Researcher: The target is a HicB-like antitoxin domain-containing protein from Clostridia, with this sequence: MERKSLDYYLSLKYPFKIEVLSENDGGGFFITYPDLPGCMSDGKTLEEAIAMGEDAKKAWIKARYENNMEIPEPFSSEERFNGRITLRTPKSLHKELVKAADEEGTSLNQYIIYLLSKGLKENRKYI

The starting design is a helical minibinder of 81 residues: MLRELLYEAYKEILEENGFDDISERMLKLYARVKVDEFYEEYGENFDLDDIKEFAEESLKNDPPAETYILLKRNEIRKRLR

Where does it sit on the target?

Modeller: Across a surface of strands, loops and a helix. Binder helix 2 meets the target's hydrophobic L21, F30 and M40 and acidic E19, D25 and D42, while helix 4 lies near target W60. The structures and binding outcomes here all come from computer prediction, with nothing measured.

Researcher: The first mutant has R to Q at position 25, in helix 2, and Y to F at position 68, in helix 4. The arginine forms a salt bridge with target D42 and hydrogen-bonds to the backbone of D25 and G27; the tyrosine rests against target R64 and M69. True or false: it binds about as well as the starting design?

Modeller: True, as predicted, so neither mutation is kept. Glutamine hydrogen-bonds to target D42 and the D25 backbone, and phenylalanine keeps the tyrosine's partners while adding A63. Both seem adequate stand-ins.

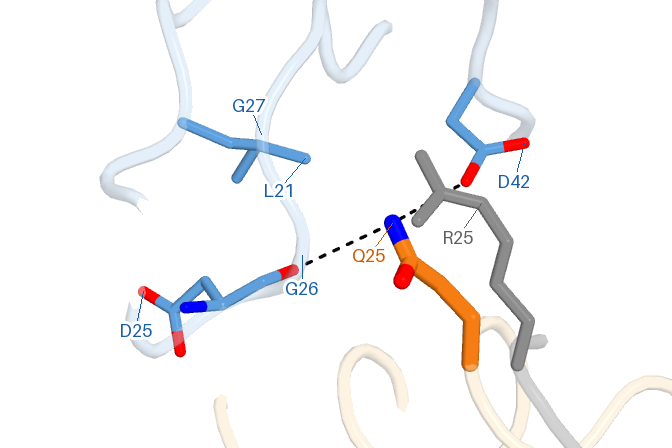
R to Q at position 25, with the old side chain gray, the new one orange, and target L21, D25, G26, G27 and D42 blue. These views use one predicted model apiece and draw its polar contacts as dashes; the text follows the consensus of the predictions, so the two can differ.

Researcher: Is the binder improved by changing that same arginine alone, R to K at position 25?

Modeller: It appears so in the prediction, and this becomes the current lead. Lysine keeps the salt bridge to target D42 and hydrogen-bonds to the backbone of G26 and G27. Its compact charged tip may fit this glycine-rich loop better.

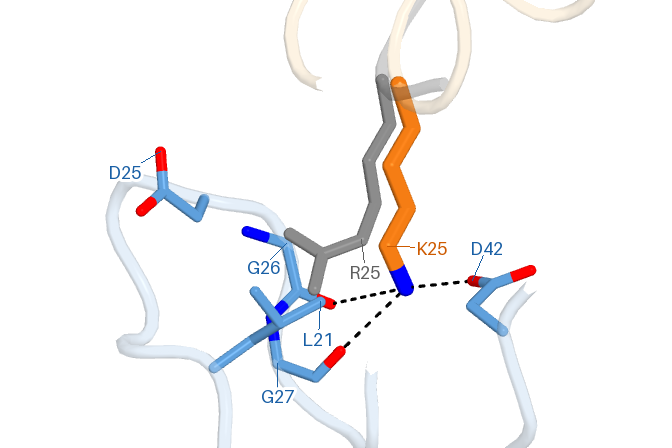
R to K at position 25, with target D25, G26, G27 and D42.

Researcher: In helix 3, take D to T at position 50 and D to W at position 62. The former has no stable target contact, and the latter lies against target P37. Any binding penalty?

Modeller: None predicted, and no bonus either, so the lead stands. T50 stays uninvolved, the binder shifts, and tryptophan only grazes target G38 and M40, apparently finding no pocket for its bulk.

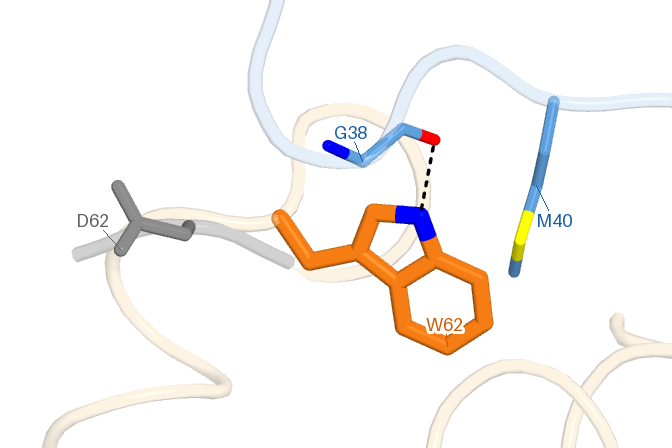
D to W at position 62, with target G38 and M40.

Researcher: E to R at position 41 replaces a helix 2 glutamate that touches target R88. This mutant and the current lead bind about equally: true or false?

Modeller: True in the model, and the mutation is dropped. Arginine makes no lasting contact, which suggests that touching target R88 from here contributes little.

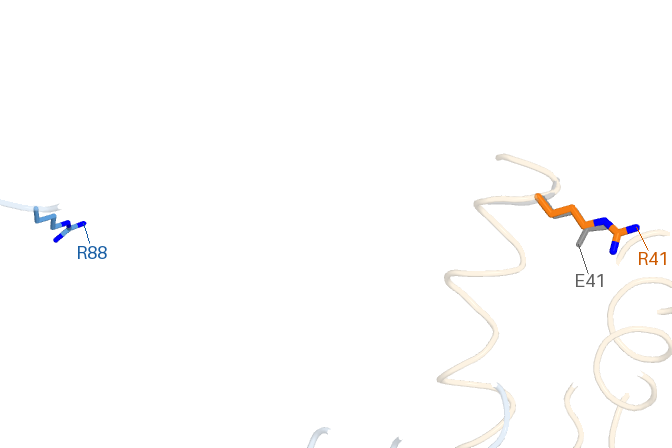
E to R at position 41, with target R88.

Researcher: Binder P63, in a loop, brushes target G38, while binder E66, in helix 4, has no regular partner. Does P to L at position 63 with E to L at position 66 improve things?

Modeller: It appears so; predicted binding is better, making this the current lead. L63 has no stable contact and L66 only skims target G38, but the binder repositions. Its E57 and R73 gain salt bridges to target R88 and D42 respectively, and its I69 meets target M40, although contacts with target G26 and P37 loosen. The benefit may therefore be indirect, and neither mutation can be credited alone.

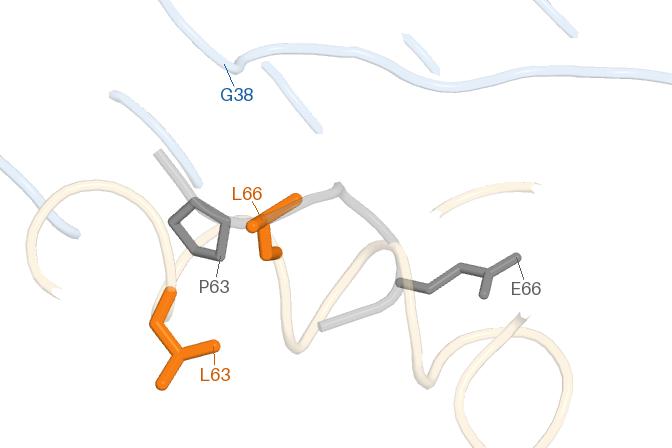
P to L at position 63 and E to L at position 66, with target G38.

Researcher: Binder M26, in helix 2, lies across target M40, S41 and D42, and binder R73, in helix 4, pairs with that D42. Any penalty from M to L at position 26 with R to Y at position 73?

Modeller: Neither a penalty nor a bonus is predicted, so the lead is unchanged. Leucine keeps only target S41, while tyrosine hydrogen-bonds to target D42 and leans on M52. The new contacts may offset those lost.

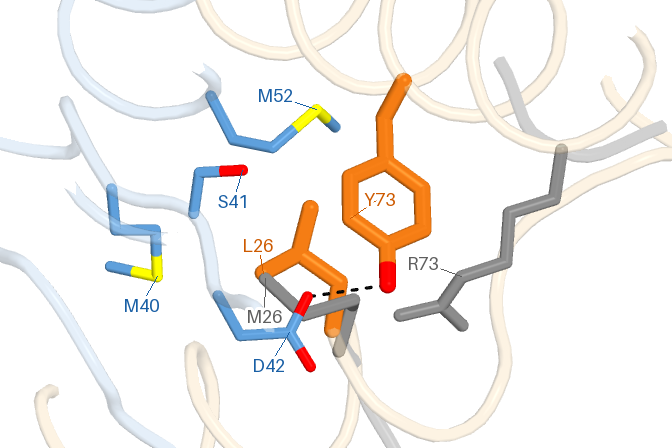
M to L at position 26 and R to Y at position 73, with target M40, S41, D42 and M52.

Researcher: Suppose I claim that R to Y at position 73 alone, replacing that salt-bridging arginine, binds about as well as the current lead.

Modeller: The prediction agrees, and the lead stays. Tyrosine sits against target D42 and hydrogen-bonds to it, apparently a fair trade for the salt bridge. This also suggests that leucine at binder position 26 makes little difference.

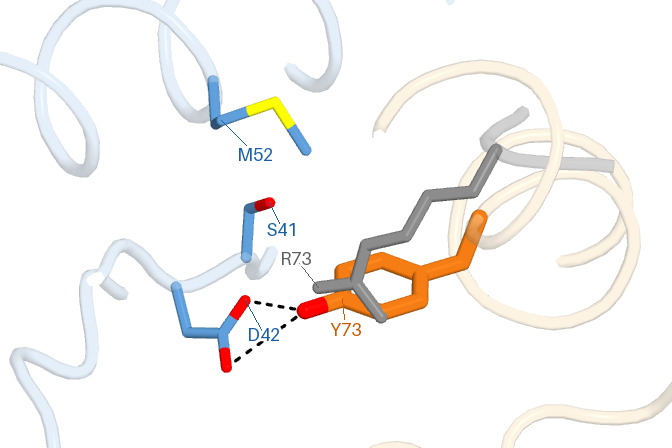
R to Y at position 73, with target S41, D42 and M52.

Researcher: Binder N61, in helix 3, just reaches target R64 and M69. Is N to M at position 61 an improvement?

Modeller: It appears not; computed binding is about the same, and asparagine stays. Methionine settles against target M69, but that hydrophobic contact may be too peripheral to matter.

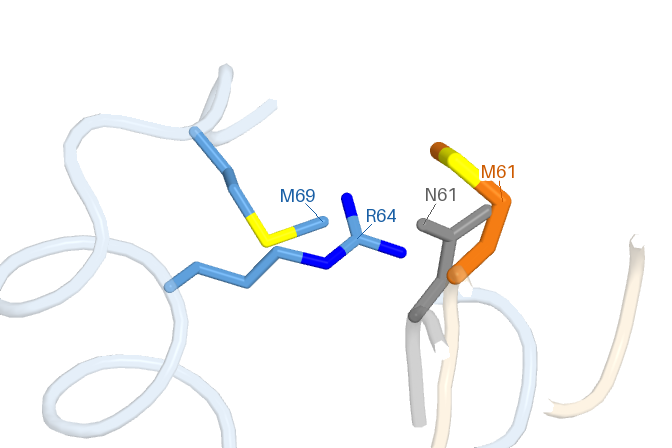
N to M at position 61, with target R64 and M69.

Researcher: Any penalty from E to Y at position 57, where the helix 3 glutamate forms a salt bridge with target R88?

Modeller: None is expected, nor any bonus, so it is not adopted. Tyrosine has no consistent contact, again suggesting that an interaction with target R88 can be spared.

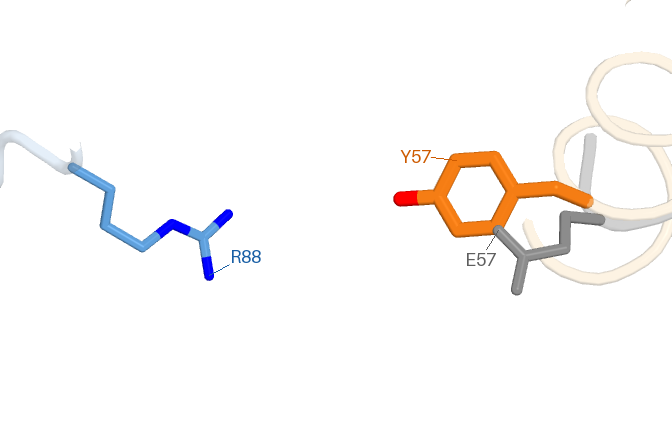
E to Y at position 57, with target R88.

Researcher: In helix 2, consider L to I at position 29 with Y to D at position 42. The leucine nestles against target L21, D25 and F30, and the tyrosine against target P90. True or false: binding stays about equal?

Modeller: False; the mutant is predicted to bind worse and is set aside. Isoleucine keeps target L21 and F30 but loses D25, and aspartate makes no stable contact. Lost packing at either position could be responsible.

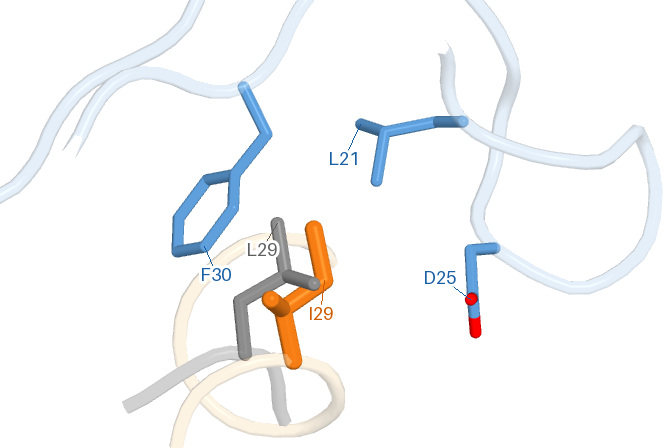
L to I at position 29, with target L21, D25 and F30.

Researcher: Binder D62 now only brushes target P37, G38 and R64, and binder I76, in helix 4, has no regular contact. Do D to E at position 62 and I to N at position 76 improve the binder?

Modeller: They appear to in the model, and this becomes the current lead. Glutamate rests on target P37, while asparagine has no settled partner. Elsewhere, binder K25 regains its hydrogen bond to target G26, and binder Y68 meets target A56. Longer reach at 62 or shedding an exposed hydrophobic group at 76 might help, but their effects aren't separated.

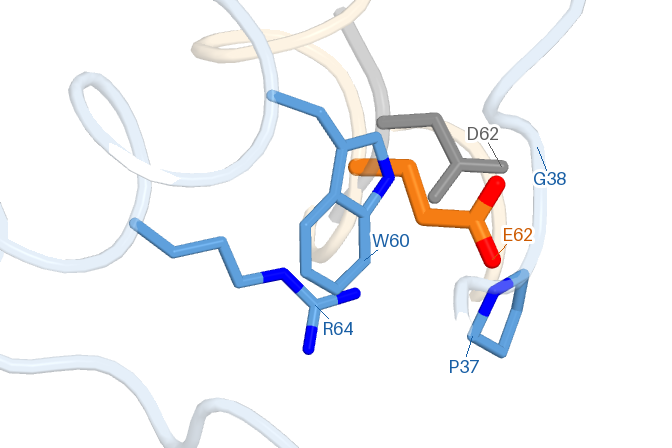
D to E at position 62, with target P37, G38, W60 and R64.

Researcher: Does M in place of helix 4's unengaged arginine, R to M at position 79, carry a penalty?

Modeller: No predicted penalty and no bonus, so arginine stays. Methionine doesn't engage the target either, which probably explains it.

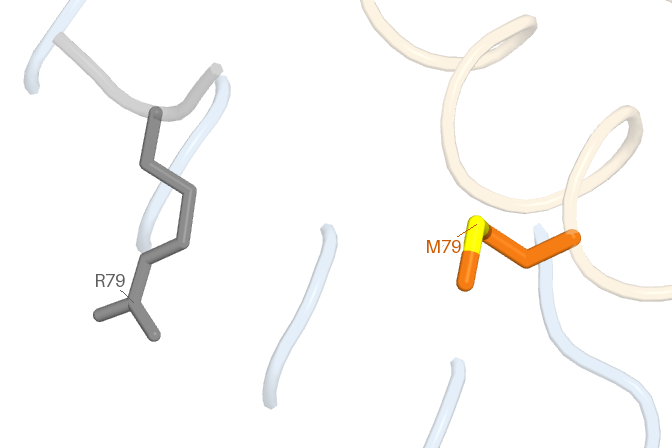
R to M at position 79, with no target residue near enough to draw.

Researcher: Take L to N at position 29 with R to T at position 73. The leucine contacts target L21, D25 and F30. The arginine now forms salt bridges with target D42 and E48, hydrogen-bonds to S41 and touches M52. About equal to the current lead, true or false?

Modeller: False; modelled binding is worse, and the lead holds. Asparagine still meets target L21 and F30 and hydrogen-bonds to the D25 backbone, but threonine hardly reaches S41 and M52. Binder V33 also loses target F30 and M40. A polar group on a hydrophobic patch, the lost salt bridges, or both could explain it.

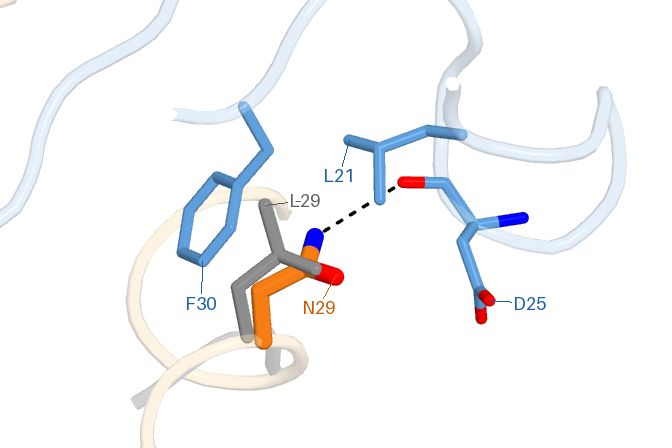
L to N at position 29, with target L21, D25 and F30.

Researcher: Binder R32, in helix 2, pairs with target E19 and D25, while binder K72, in helix 4, has no lasting contact. Is R to K at position 32 with K to R at position 72 an improvement?

Modeller: It appears not; predicted binding hardly moves, and neither is kept. The new lysine holds only target E19, while the new arginine gains a salt bridge to target D55. Gain and loss may cancel.

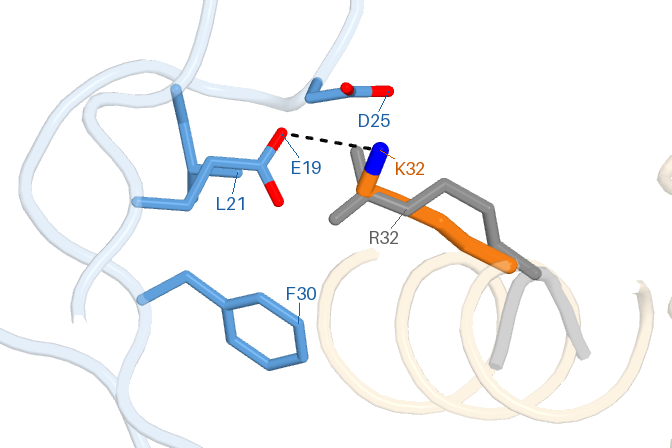
R to K at position 32, with target E19, L21, D25 and F30.

Researcher: In the current lead, binder E41 forms a salt bridge with target R88. Any penalty from E to D at position 41?

Modeller: None computed, and no bonus, so glutamate remains. Aspartate makes the same salt bridge, so the shorter acid seems to serve equally well.

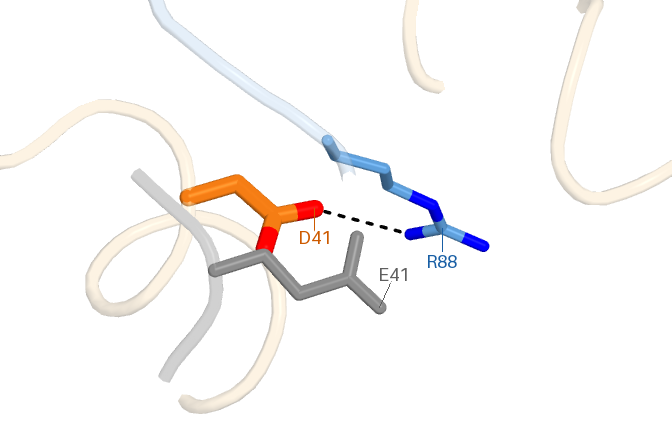
E to D at position 41, with target R88.

Researcher: In helix 4, take I to V at position 69 with R to Y at position 73. The isoleucine touches target M40 and A56, and the arginine engages target S41, D42, E48 and M52. True or false: this mutant matches the current lead?

Modeller: False; it is predicted to bind better and becomes the current lead. Valine lies against target A56 and W60, while tyrosine hydrogen-bonds to D42 and rests on M52. Binder Y68 gains target K62 and A63 and a hydrogen bond to target E66, though some packing with target M40 and D55 goes. Tyrosine alone is neutral in an earlier lead, so valine or the combination may let the helix seat better, but valine is never tested alone.

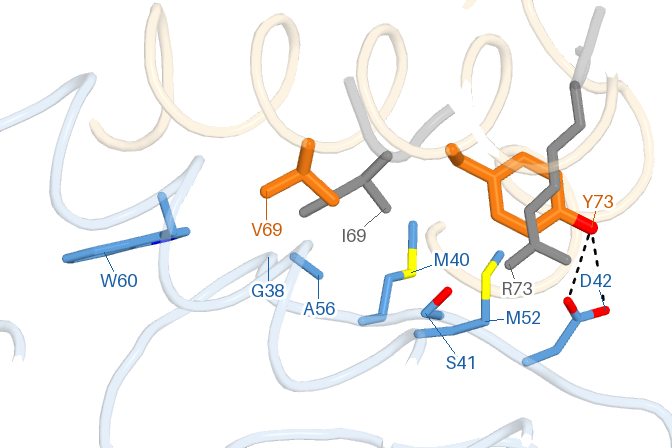
I to V at position 69 and R to Y at position 73, with target M40, D42, M52, A56 and W60.

Researcher: Binder M26 now contacts target S41 and D42, and binder A65, in helix 4, sits against target W60. Any penalty from M to T at position 26 with A to M at position 65?

Modeller: Yes, a large predicted penalty, so both are rejected. Threonine only grazes target D42, and methionine finds no stable contact. The binder shifts, its Y30 losing target G38 and its Y68 losing target A59 and K62. Threonine may be too short, or methionine too bulky for alanine's space; either or both could be responsible.

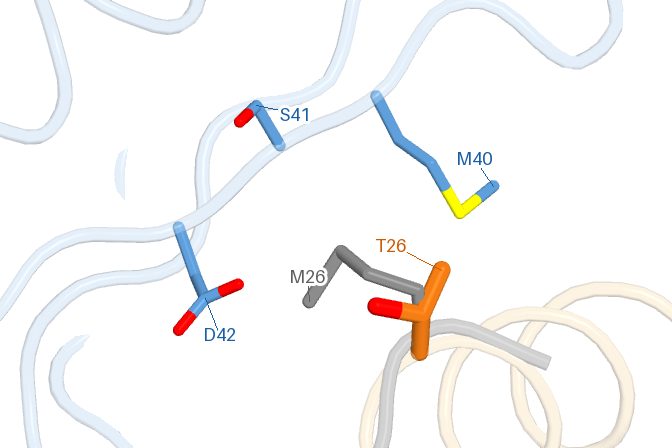
M to T at position 26, with target M40, S41 and D42.

Researcher: Which design comes out best overall?

Modeller: The one carrying the new residues K25, E62, L63, L66, V69, Y73 and N76. It is predicted to bind far better than the start, with a confidently modelled interface. Its sequence is: MLRELLYEAYKEILEENGFDDISEKMLKLYARVKVDEFYEEYGENFDLDDIKEFAEESLKNELPALTYVLLKYNENRKRLR

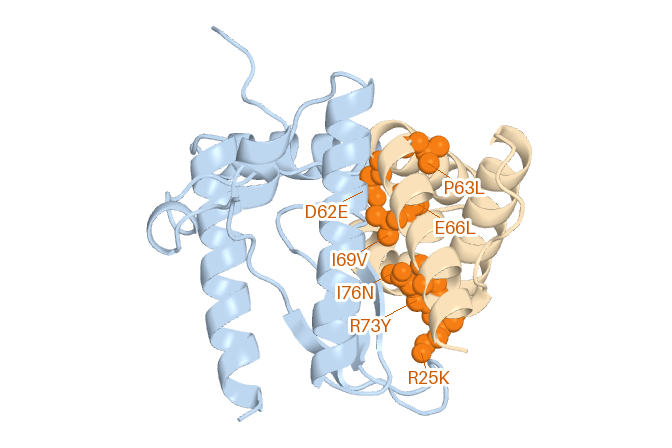
The final complex, with the target pale blue, the binder pale orange, and side chains that differ from the start as orange spheres.

Researcher: So what does this target want from a binder?

Modeller: The predictions favor hydrophobic packing bordered by positive charges, carried mainly by helices 2 and 4. On helix 2, they prefer lysine at 25, beside the target's glycine-rich loop and D42. The best design also lays M26, L29, Y30 and V33 over the surface around target L21, F30, M40 and S41, with a basic residue at 32 facing target E19.

On helix 4, the favored combination puts small A65 and V69 against target W60, aromatic Y68 along the target helix, and Y73 where it can both pack and hydrogen-bond to target D42. Binder N76 hydrogen-bonds to target D55, and binder R77 pairs with target D42 and E48.

Changes tried at binder positions 41, 57, 61 and 79 bring no predicted gain. The predictions argue against replacing leucine at 29, putting a short polar residue at 26 or 73, swapping the tyrosine at 42 for an acid, or adding bulk at 65, though each of these cautions rests on paired mutations.